# A minibinder for a KH-like RNA-binding domain

This site asks a binder to handle two kinds of chemistry at once. Aromatic and aliphatic side chains offer nonpolar surface to bury, but charged and polar groups lie among them, and covering those without supplying a partner costs energy. The target is a KH-like RNA-binding domain-containing protein from Lagomorpha, and the binder has 65 residues.

Target sequence: AMAMSTLSQQPWWMVPENFDTPMVVYLEEEQEEQIFGHNDAHLRCIEVHSQTLIQLESWFTARGQTRVTIVGPPRARQWLMDMICSVGSPDSCIRTRGRKMLQRVQSRPLTEDDLAVPCRVRPDTSC

Starting binder: PPLSAASLSPREEEELVEDLRAYFPGMSEEEARRLVEELLRVPGGAEILVIIRYKRIKRERAAQQ

The two are predicted to dock like this:
Amino acid sequence: AMAMSTLSQQPWWMVPENFDTPMVVYLEEEQEEQIFGHNDAHLRCIEVHSQTLIQLESWFTARGQTRVTIVGPPRARQWLMDMICSVGSPDSCIRTRGRKMLQRVQSRPLTEDDLAVPCRVRPDTSC
Amino acid sequence: PPLSAASLSPREEEELVEDLRAYFPGMSEEEARRLVEELLRVPGGAEILVIIRYKRIKRERAAQQ
């Protein structure tokens, strides 16, 4: 009989490489509260739904910025980084996408489809 | 080399194991001990353990209010 493959579906924390390359981003205090809620109320939900570990270190820099450290699978880390950067974007279309990503991760676990396909912006032109 | 926290007490190790198990549902005690050991051996791993300790302490402070 063919050997059963060891499951590629291990819990994410069983894959040592997921700990090697944390992503770091710095947020203003207002952005931290917008994304993670007052007193980080939404942090655990976001971690569980994205299968990551997220550290928030408020007032980390002399300018009062919060250092955000994201540990987890590469696709999950990138998805979160895209969400965070999109929420803070000066572009209203990108910002709206970012807020939708934030709502999605807060309401339900991310799926493989979520992680594989970035949000598309439809062309808004029609002749 | 010996664990980077050569002064790491058995009590401290148990606390790290408990923090890992609280953050990663379904992790067995043996899996948690192995992850602690693995992280202590790799570059950057001790920093991740510190992050997990910090989160446990912060959670305990919130629960005591």
């Amino acid at each position: 009989a063919m050997a059963m493959s060891t499951l590629s579906q291990q819990p994410w924390w069983m894959v040592p490489e997921n700990f090697d390359t944390p992503m770091v981003v710095y947020l203003e205090e207002e952005q931290e509260e917008q994304i993670f809620g007052h007193n980080d109320a939404h942090l655990r939900c976001i971690e569980v739904h994205s299968q990551t570990l997220i550290q928030l270190e408020s007032w980390f820099t002399a300018r009062g910025q919060t250092r955000v450290t994201i540990v987890g699978p590469p696709r999950a880390r990138q998805w979160l980084m895209d969400m965070i950067c999109s929420v803070g974007s000066p572009d209203s279309c990108i910002r709206t996408r970012g807020r939708k990503m934030l709502q999605r991760v807060q309401s339900r676990p991310l799926t493989e489809d979520d992680l594989a396909v970035p949000c598309r912006v439809r062309p808004d032109t029609s002749c | 080399p010996p664990l980077s926290a050569a002064s790491l007490s058995p009590r401290e190790e148990e606390e790290l194991v408990e923090d890992l198990r609280a953050y990663f549902p379904g992790m067995s005690e043996e899996e948690a001990r192995r992850l602690v050991e693995e992280l202590l051996r790799v570059p950057g791993g001790a920093e991740i353990l510190v992050i997990i300790r910090y989160k446990r302490i912060k959670r305990e402070r919130a629960a005591q209010q």

All structures and binding changes here come from a prediction model, not from measurement.

At the start, the binder's Phe24, Met27 and Glu31 gather around the target's Trp13, while its Leu35, Leu39 and Ile48 surround the target's Phe19. The binder's third helix meets a target strand containing Leu53 and Gln55. Every replacement below is in the binder, and each variant is built on and compared with the current lead, the best design up to that point.

## Tyr23 to Trp, Ile48 to Trp, Lys55 to Ala and Lys58 to Tyr

The predicted outcome of these replacements is a loss of binding, and the variant cannot be placed reliably. In the lead, Tyr23 lies against the target's Arg44 and Leu53, Ile48 meets its Phe19, Lys55 pairs with its Glu47, and Lys58 grazes its Asp40. Two bulky indoles may crowd the interface while a salt bridge is removed, but the effects cannot be separated.

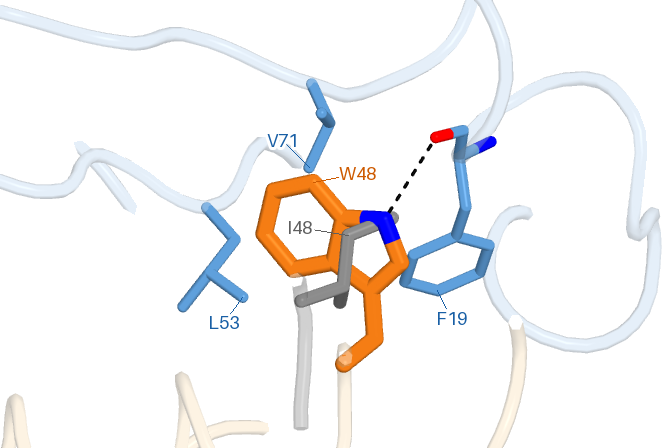
Ile48 to Trp near the target's Phe19, Leu53 and Val71, with the old side chain gray, the new one orange and target residues blue. Dashes in these pictures mark polar contacts in a single prediction; only those that persist from model to model count as bonds in the text.

## Ile51 to Arg

Ile51 to Arg likely scores worse than the current lead. Isoleucine, on the third helix, rests against the target's Gln55, whereas the arginine variant has no dependable pose. A long, charged side chain may be a poor substitute for compact hydrocarbon against this strand.

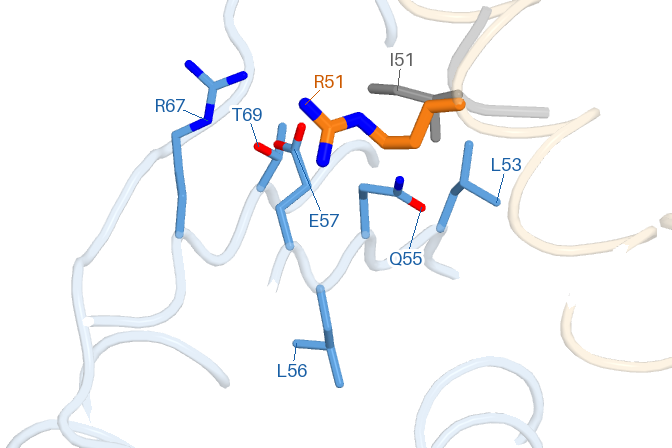
Ile51 to Arg, overlaid on the earlier pose, near the target's Leu53, Gln55 and Glu57.

## Phe24 to Thr, Leu39 to Val and Ile52 to Thr

Together these replacements compromise predicted affinity and leave the binding mode uncertain. Phe24, in a loop, normally covers the target's Trp12 and Trp13, while Leu39 meets its Phe19 and Ile52 its Leu53. All three side chains shrink and two turn polar, so lost hydrophobic burial is a plausible shared cause.

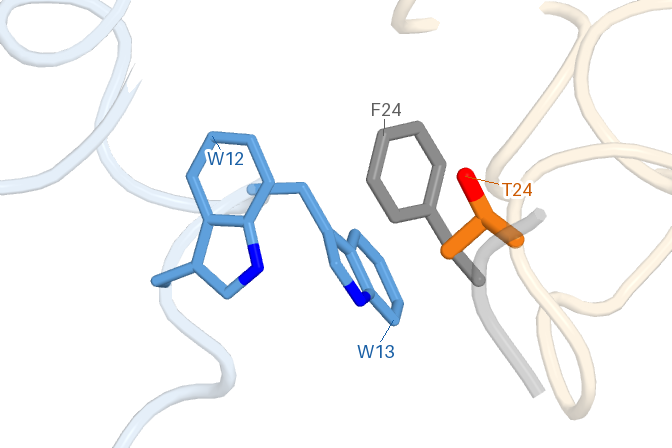
Phe24 to Thr, overlaid on the earlier pose, beside the target's Trp12 and Trp13.

## Val42 to Ile

The Val42 to Ile variant is predicted to bind more tightly and becomes the current lead. Valine, in the loop before the third helix, makes no consistent contact, but isoleucine reaches the target's Phe19 and Asp20. One extra carbon appears to close a gap while preserving the branched shape.

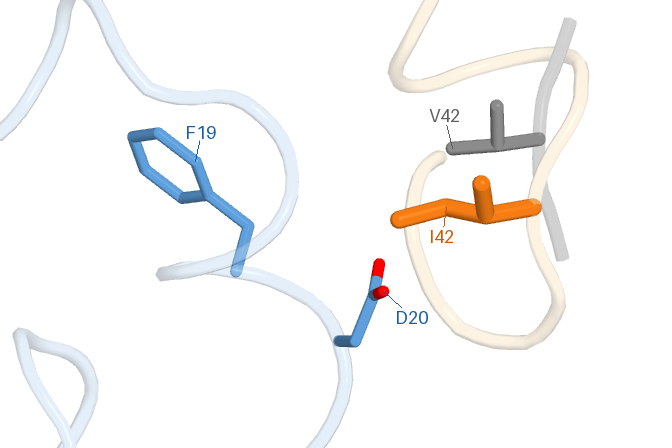
Val42 to Ile beside the target's Phe19 and Asp20.

## Phe24 to Leu, Ile48 to Pro and Lys55 to Arg

The computed result is a large loss of binding, with no trustworthy pose. Leucine removes the ring that meets the target's two tryptophans, and arginine reshapes the charge paired with its Glu47. Proline, replacing a contact with the target's Phe19, lacks a backbone NH and may distort the third helix, though its share of the loss is unknown.

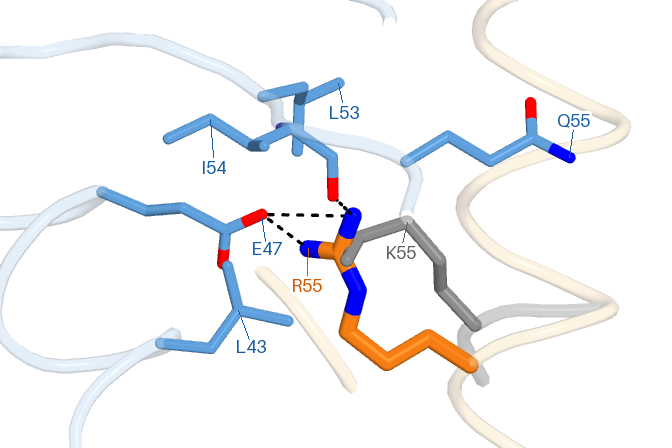
Lys55 to Arg near the target's Glu47, Leu53 and Ile54.

## Gly44 to Ser

Gly44 to Ser likely outperforms the current lead and is carried forward. Glycine, at the start of the third helix, has no lasting contact. Serine hydrogen-bonds to the backbone of the target's Phe19 and touches its Pro22, while the binder's Ile48 and Ile51 gain contacts with the target's Val71 and Leu53, respectively. A small polar group seems well suited to this exposed stretch of backbone.

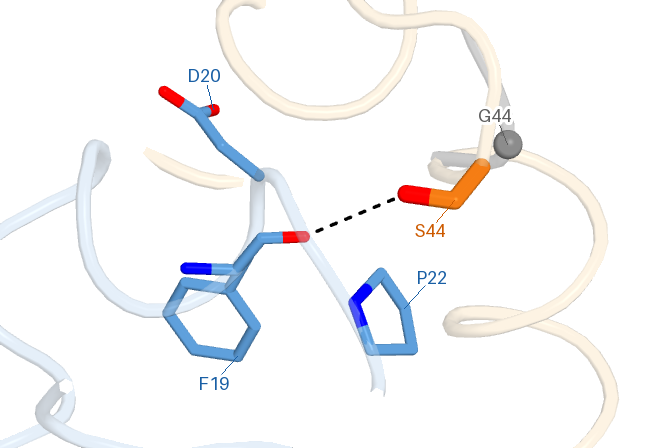
Gly44 to Ser beside the target's Phe19, Asp20 and Pro22.

## Arg34 to Gln, Ile48 to Glu and Tyr54 to Phe

This combination severely compromises predicted affinity, and the docking becomes unreliable. Arg34 and Tyr54 only brush the target's Met14 and Gln55, but Ile48 sits against its Phe19 and Val71. Burying a carboxylate among those nonpolar groups is the likeliest problem, although it is not tested alone.

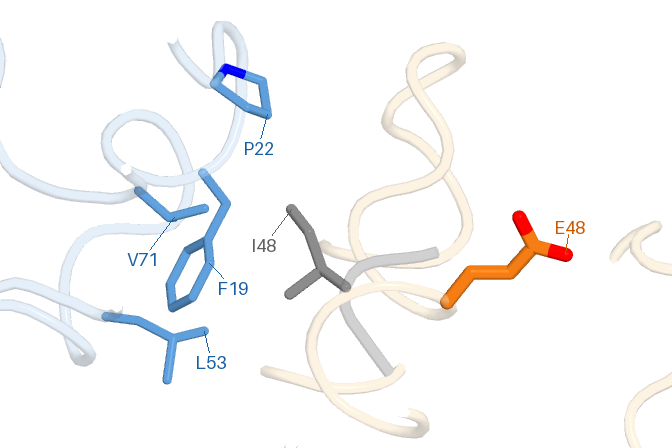
Ile48 to Glu, overlaid on the earlier pose, near the target's Phe19 and Val71.

## Tyr23 to Phe, Glu38 to Ala and Ile52 to Leu

The modelled complex is tighter than the current lead's, and all three replacements are kept. Phe23, in the first helix, gives up tyrosine's hydrogen bonds to the target's Arg44 and Glu47, but lies against both and Leu53 and bonds to Arg44 through its backbone. Ala38 and Leu52 retain contact with the target's Pro16 and Leu53, respectively.

Elsewhere, the binder's Phe24 reaches the target's Phe19, its Glu31 leaves the target's Met14, and its Arg59 no longer sits close to the like-charged target Arg44. Better nonpolar fit and less repulsion could both contribute.

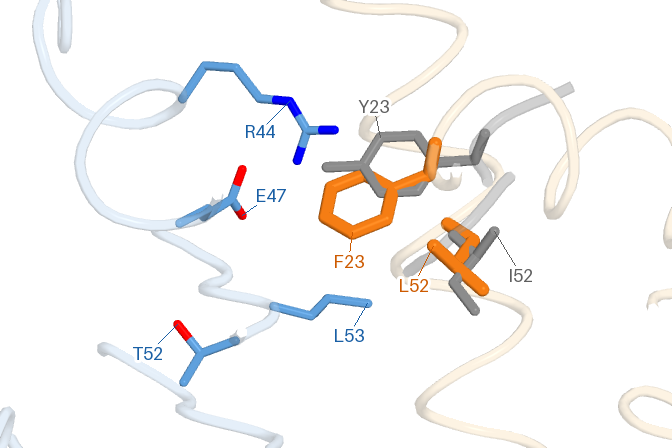
Tyr23 to Phe and Ile52 to Leu near the target's Arg44, Glu47 and Leu53.

## Phe24 to Leu, Ser44 to Gly and Ile48 to Leu

The expected outcome is a steep loss of binding, with no well-defined complex. Glycine removes the serine that bonds to the target's Phe19 backbone, undoing an earlier gain. The leucines also alter two side chains that touch the same phenylalanine, so several supports may weaken at once.

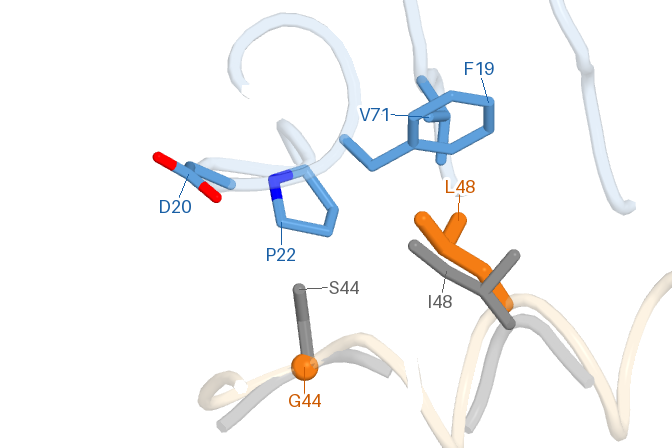
Ser44 to Gly and Ile48 to Leu, overlaid on the earlier pose, near the target's Phe19, Pro22 and Val71.

## Glu31 to Asp

Glu31 to Asp likely scores level with the current lead, which stays in place. Both acids lie against the target's Trp13 from the second helix, suggesting that this contact does not need glutamate's extra length.

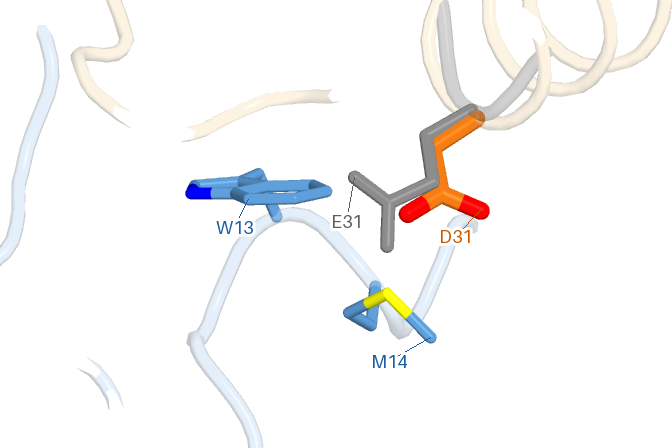
Glu31 to Asp beside the target's Trp13 and Met14.

## Leu39 to Phe, Leu52 to Lys and Lys58 to Met

These replacements sharply reduce predicted affinity, and no credible pose emerges. They add bulk against the target's Phe19, put a charge against its Leu53, and remove the salt bridge that Lys58 now makes with its Asp40. Any of these could be costly.

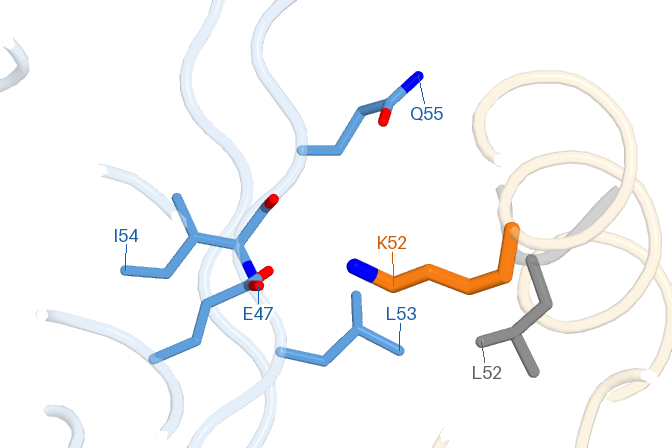
Leu52 to Lys, overlaid on the earlier pose, near the target's Glu47, Leu53 and Gln55.

## Tyr54 to Arg

The Tyr54 to Arg variant is predicted to bind about as tightly as the current lead and is not adopted. Tyrosine leans on the target's Gln55 from the third helix, whereas arginine forms a salt bridge with its Glu57. The new ion pair may simply offset the lost ring contact.

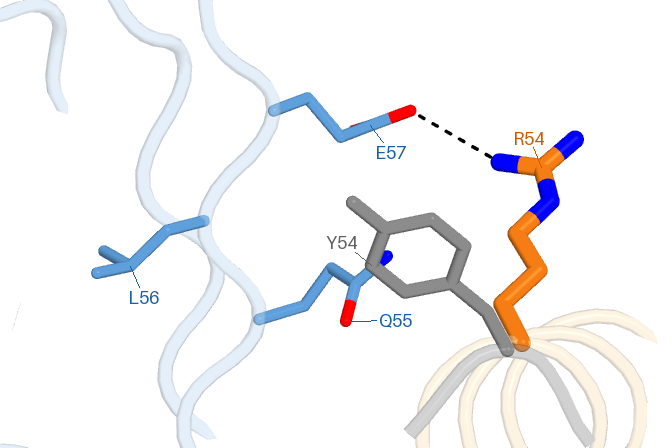
Tyr54 to Arg near the target's Gln55 and Glu57.

## Leu16 to Ala, Glu31 to Asp, Ile48 to Val and Tyr54 to Arg

The computed outcome is a gain in binding, making this the current lead. Position 16, in the first helix, has no regular target contact before or after. Asp31 stays on the target's Trp13, Val48 keeps its Phe19 and Val71, and Arg54 pairs with its Glu57.

Nearby, the binder's Ser44 trades its bond to the target's Phe19 backbone for one with Asp20. Leu35 and Ile42 pick up the target's Pro16 and Asp20, respectively, while Phe23 loses its packing against the target's Arg44 and Glu47. Since Asp31 and Arg54 are each neutral alone, the gain may come from Val48, Ala16 or the combination.

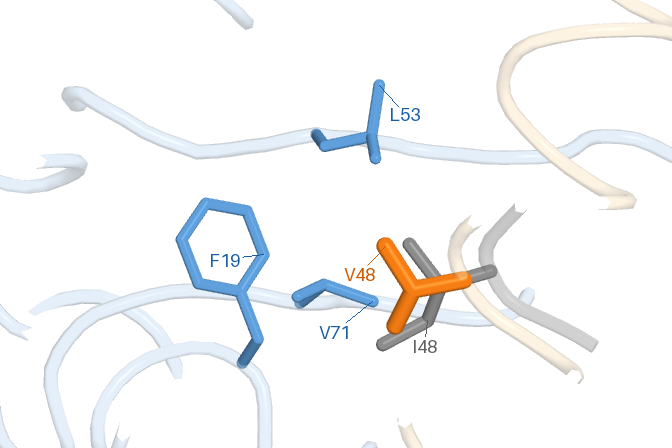
Ile48 to Val near the target's Phe19, Leu53 and Val71.

## Phe24 to Leu, Leu35 to Pro, Ile42 to Val and Lys55 to Arg

This set likely fares worse than the current lead, and the binder shifts position. Leu24 keeps the aromatic partners and adds the target's Leu53. Pro35 retains the target's Phe19 but loses Pro16, and Val42 exchanges the target's Pro16 for Pro22. Arg55 preserves the bridge to the target's Glu47 but approaches its Arg44.

The binder's Glu47 also nears the target's Glu57, and Ser44 loses its hydrogen bonds to the target's Asp20. Repulsion, lost bonds and a proline in the second helix are all possible causes.

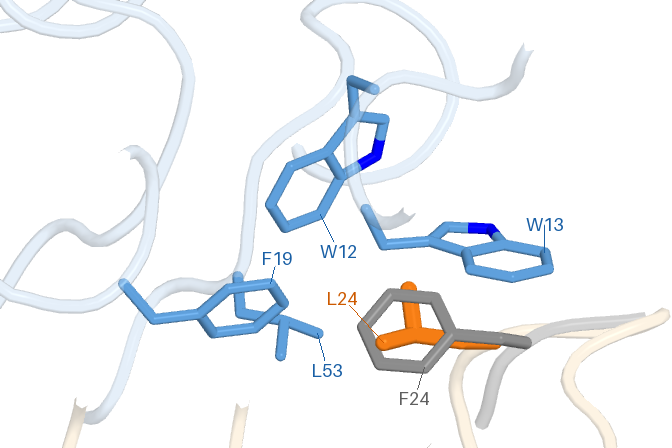
Phe24 to Leu among the target's Trp12, Trp13, Phe19 and Leu53.

## Leu35 to Ile

Leu35 to Ile spares predicted affinity without improving it, so leucine stays. Both isomers touch the target's Pro16 and Phe19, and isoleucine adds Met14. The binder's Asp31 moves from the target's Trp13 to Met14, and Val48 loses the target's Val71, so the changes may cancel.

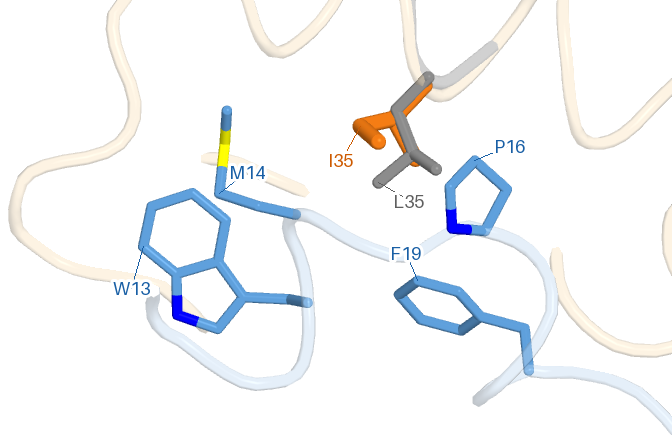
Leu35 to Ile near the target's Met14, Pro16 and Phe19.

## Ile51 to Tyr

The modelled Ile51 to Tyr complex binds far less tightly than the current lead. Tyrosine still meets the target's Gln55, but the binder's Ser44 loses its backbone bond to the target's Asp20, Val48 leaves the target's Val71, and Asp31 slides from the target's Trp13 to Met14. The ring may disturb how the helix sits, though these modest changes do not fully explain so large a drop.

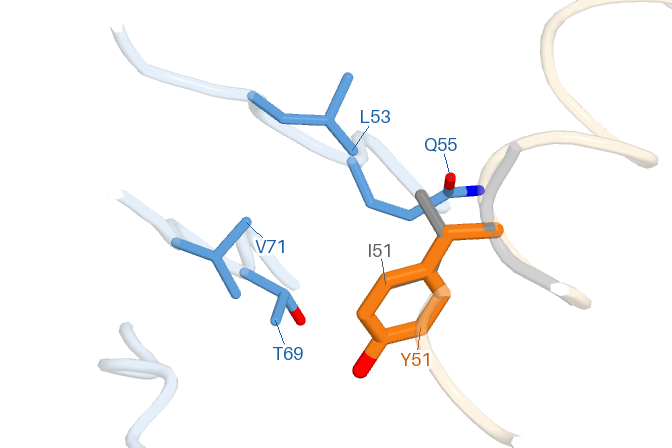
Ile51 to Tyr near the target's Leu53, Gln55, Thr69 and Val71.

## Lys55 to Tyr

The predicted outcome of Lys55 to Tyr is no real change in binding, and the lead stands. Lysine pairs with the target's Glu47 and bonds to its Ile54 backbone, while tyrosine only skims its Arg44 and Glu47. The binder's Phe23 regains packing against those two residues, and Lys58 swaps its bridge to the target's Asp40 for a bond to the target's Leu56 backbone. These adjustments may compensate for the lost ion pairs.

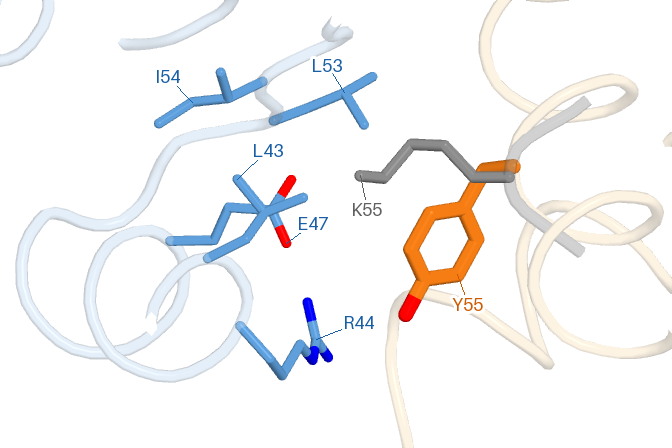
Lys55 to Tyr near the target's Arg44, Glu47 and Ile54.

## Ile51 to Thr

Ile51 to Thr likely scores below the current lead. Threonine keeps the contact with the target's Gln55, adds a hydrogen bond to it and touches its Leu53, and Phe23 again lies against the target's Arg44 and Glu47. However, Val48 loses the target's Val71. Taken with arginine and tyrosine, this suggests that isoleucine's size and nonpolar character matter more than an added polar bond.

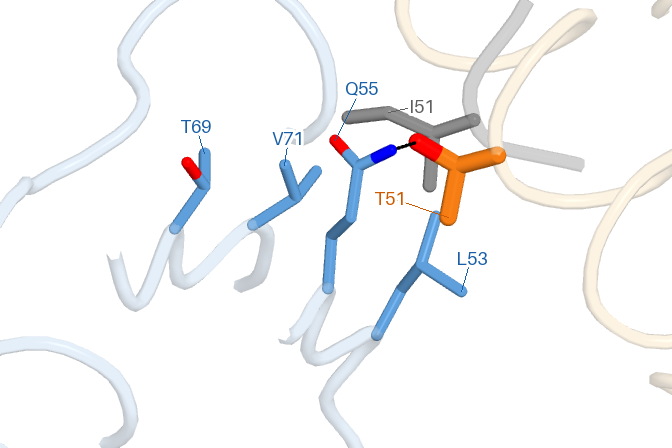
Ile51 to Thr near the target's Leu53, Gln55 and Val71.

## The best design and what the target wants

The best design overall carries Ala16, Phe23, Asp31, Ala38, Ile42, Ser44, Val48, Leu52 and Arg54. It has a confidently modelled interface and is predicted to bind far better than the start.

Its sequence is: PPLSAASLSPREEEEAVEDLRAFFPGMSEEDARRLVEALLRIPSGAEVLVILRRKRIKRERAAQQ

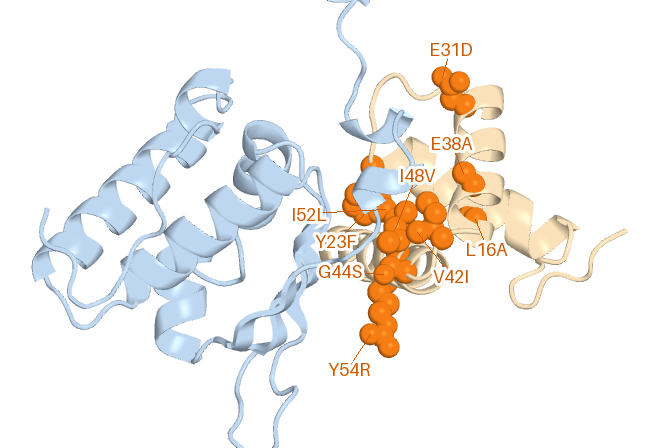
The whole final complex, with the target pale blue, the binder pale orange and side chains that differ from the start as orange spheres.

The predictions favor close nonpolar coverage of the target's Phe19 by the binder's Phe24, Leu35, Leu39 and Val48, with Phe24 also spanning the target's Trp12 and Trp13 and Leu52 covering its Leu53. Every variant that replaces Phe24 is predicted to lose binding, though always alongside other changes. The clearest single-position preferences are isoleucine over valine at binder position 42, serine over glycine at 44 beside the target's Asp20, and isoleucine over arginine, tyrosine or threonine at 51.

The binder's Arg54, Lys55 and Lys58 complement the target's Glu57, Glu47 and Asp40, but adding the first bridge or removing the second changes predicted binding little. The combined replacements argue more tentatively against helical prolines, bulk or charge at position 48, and polar side chains at 52. Overall, the predictions favor small adjustments that improve the hydrophobic fit and give the target's exposed backbone a hydrogen-bonding partner.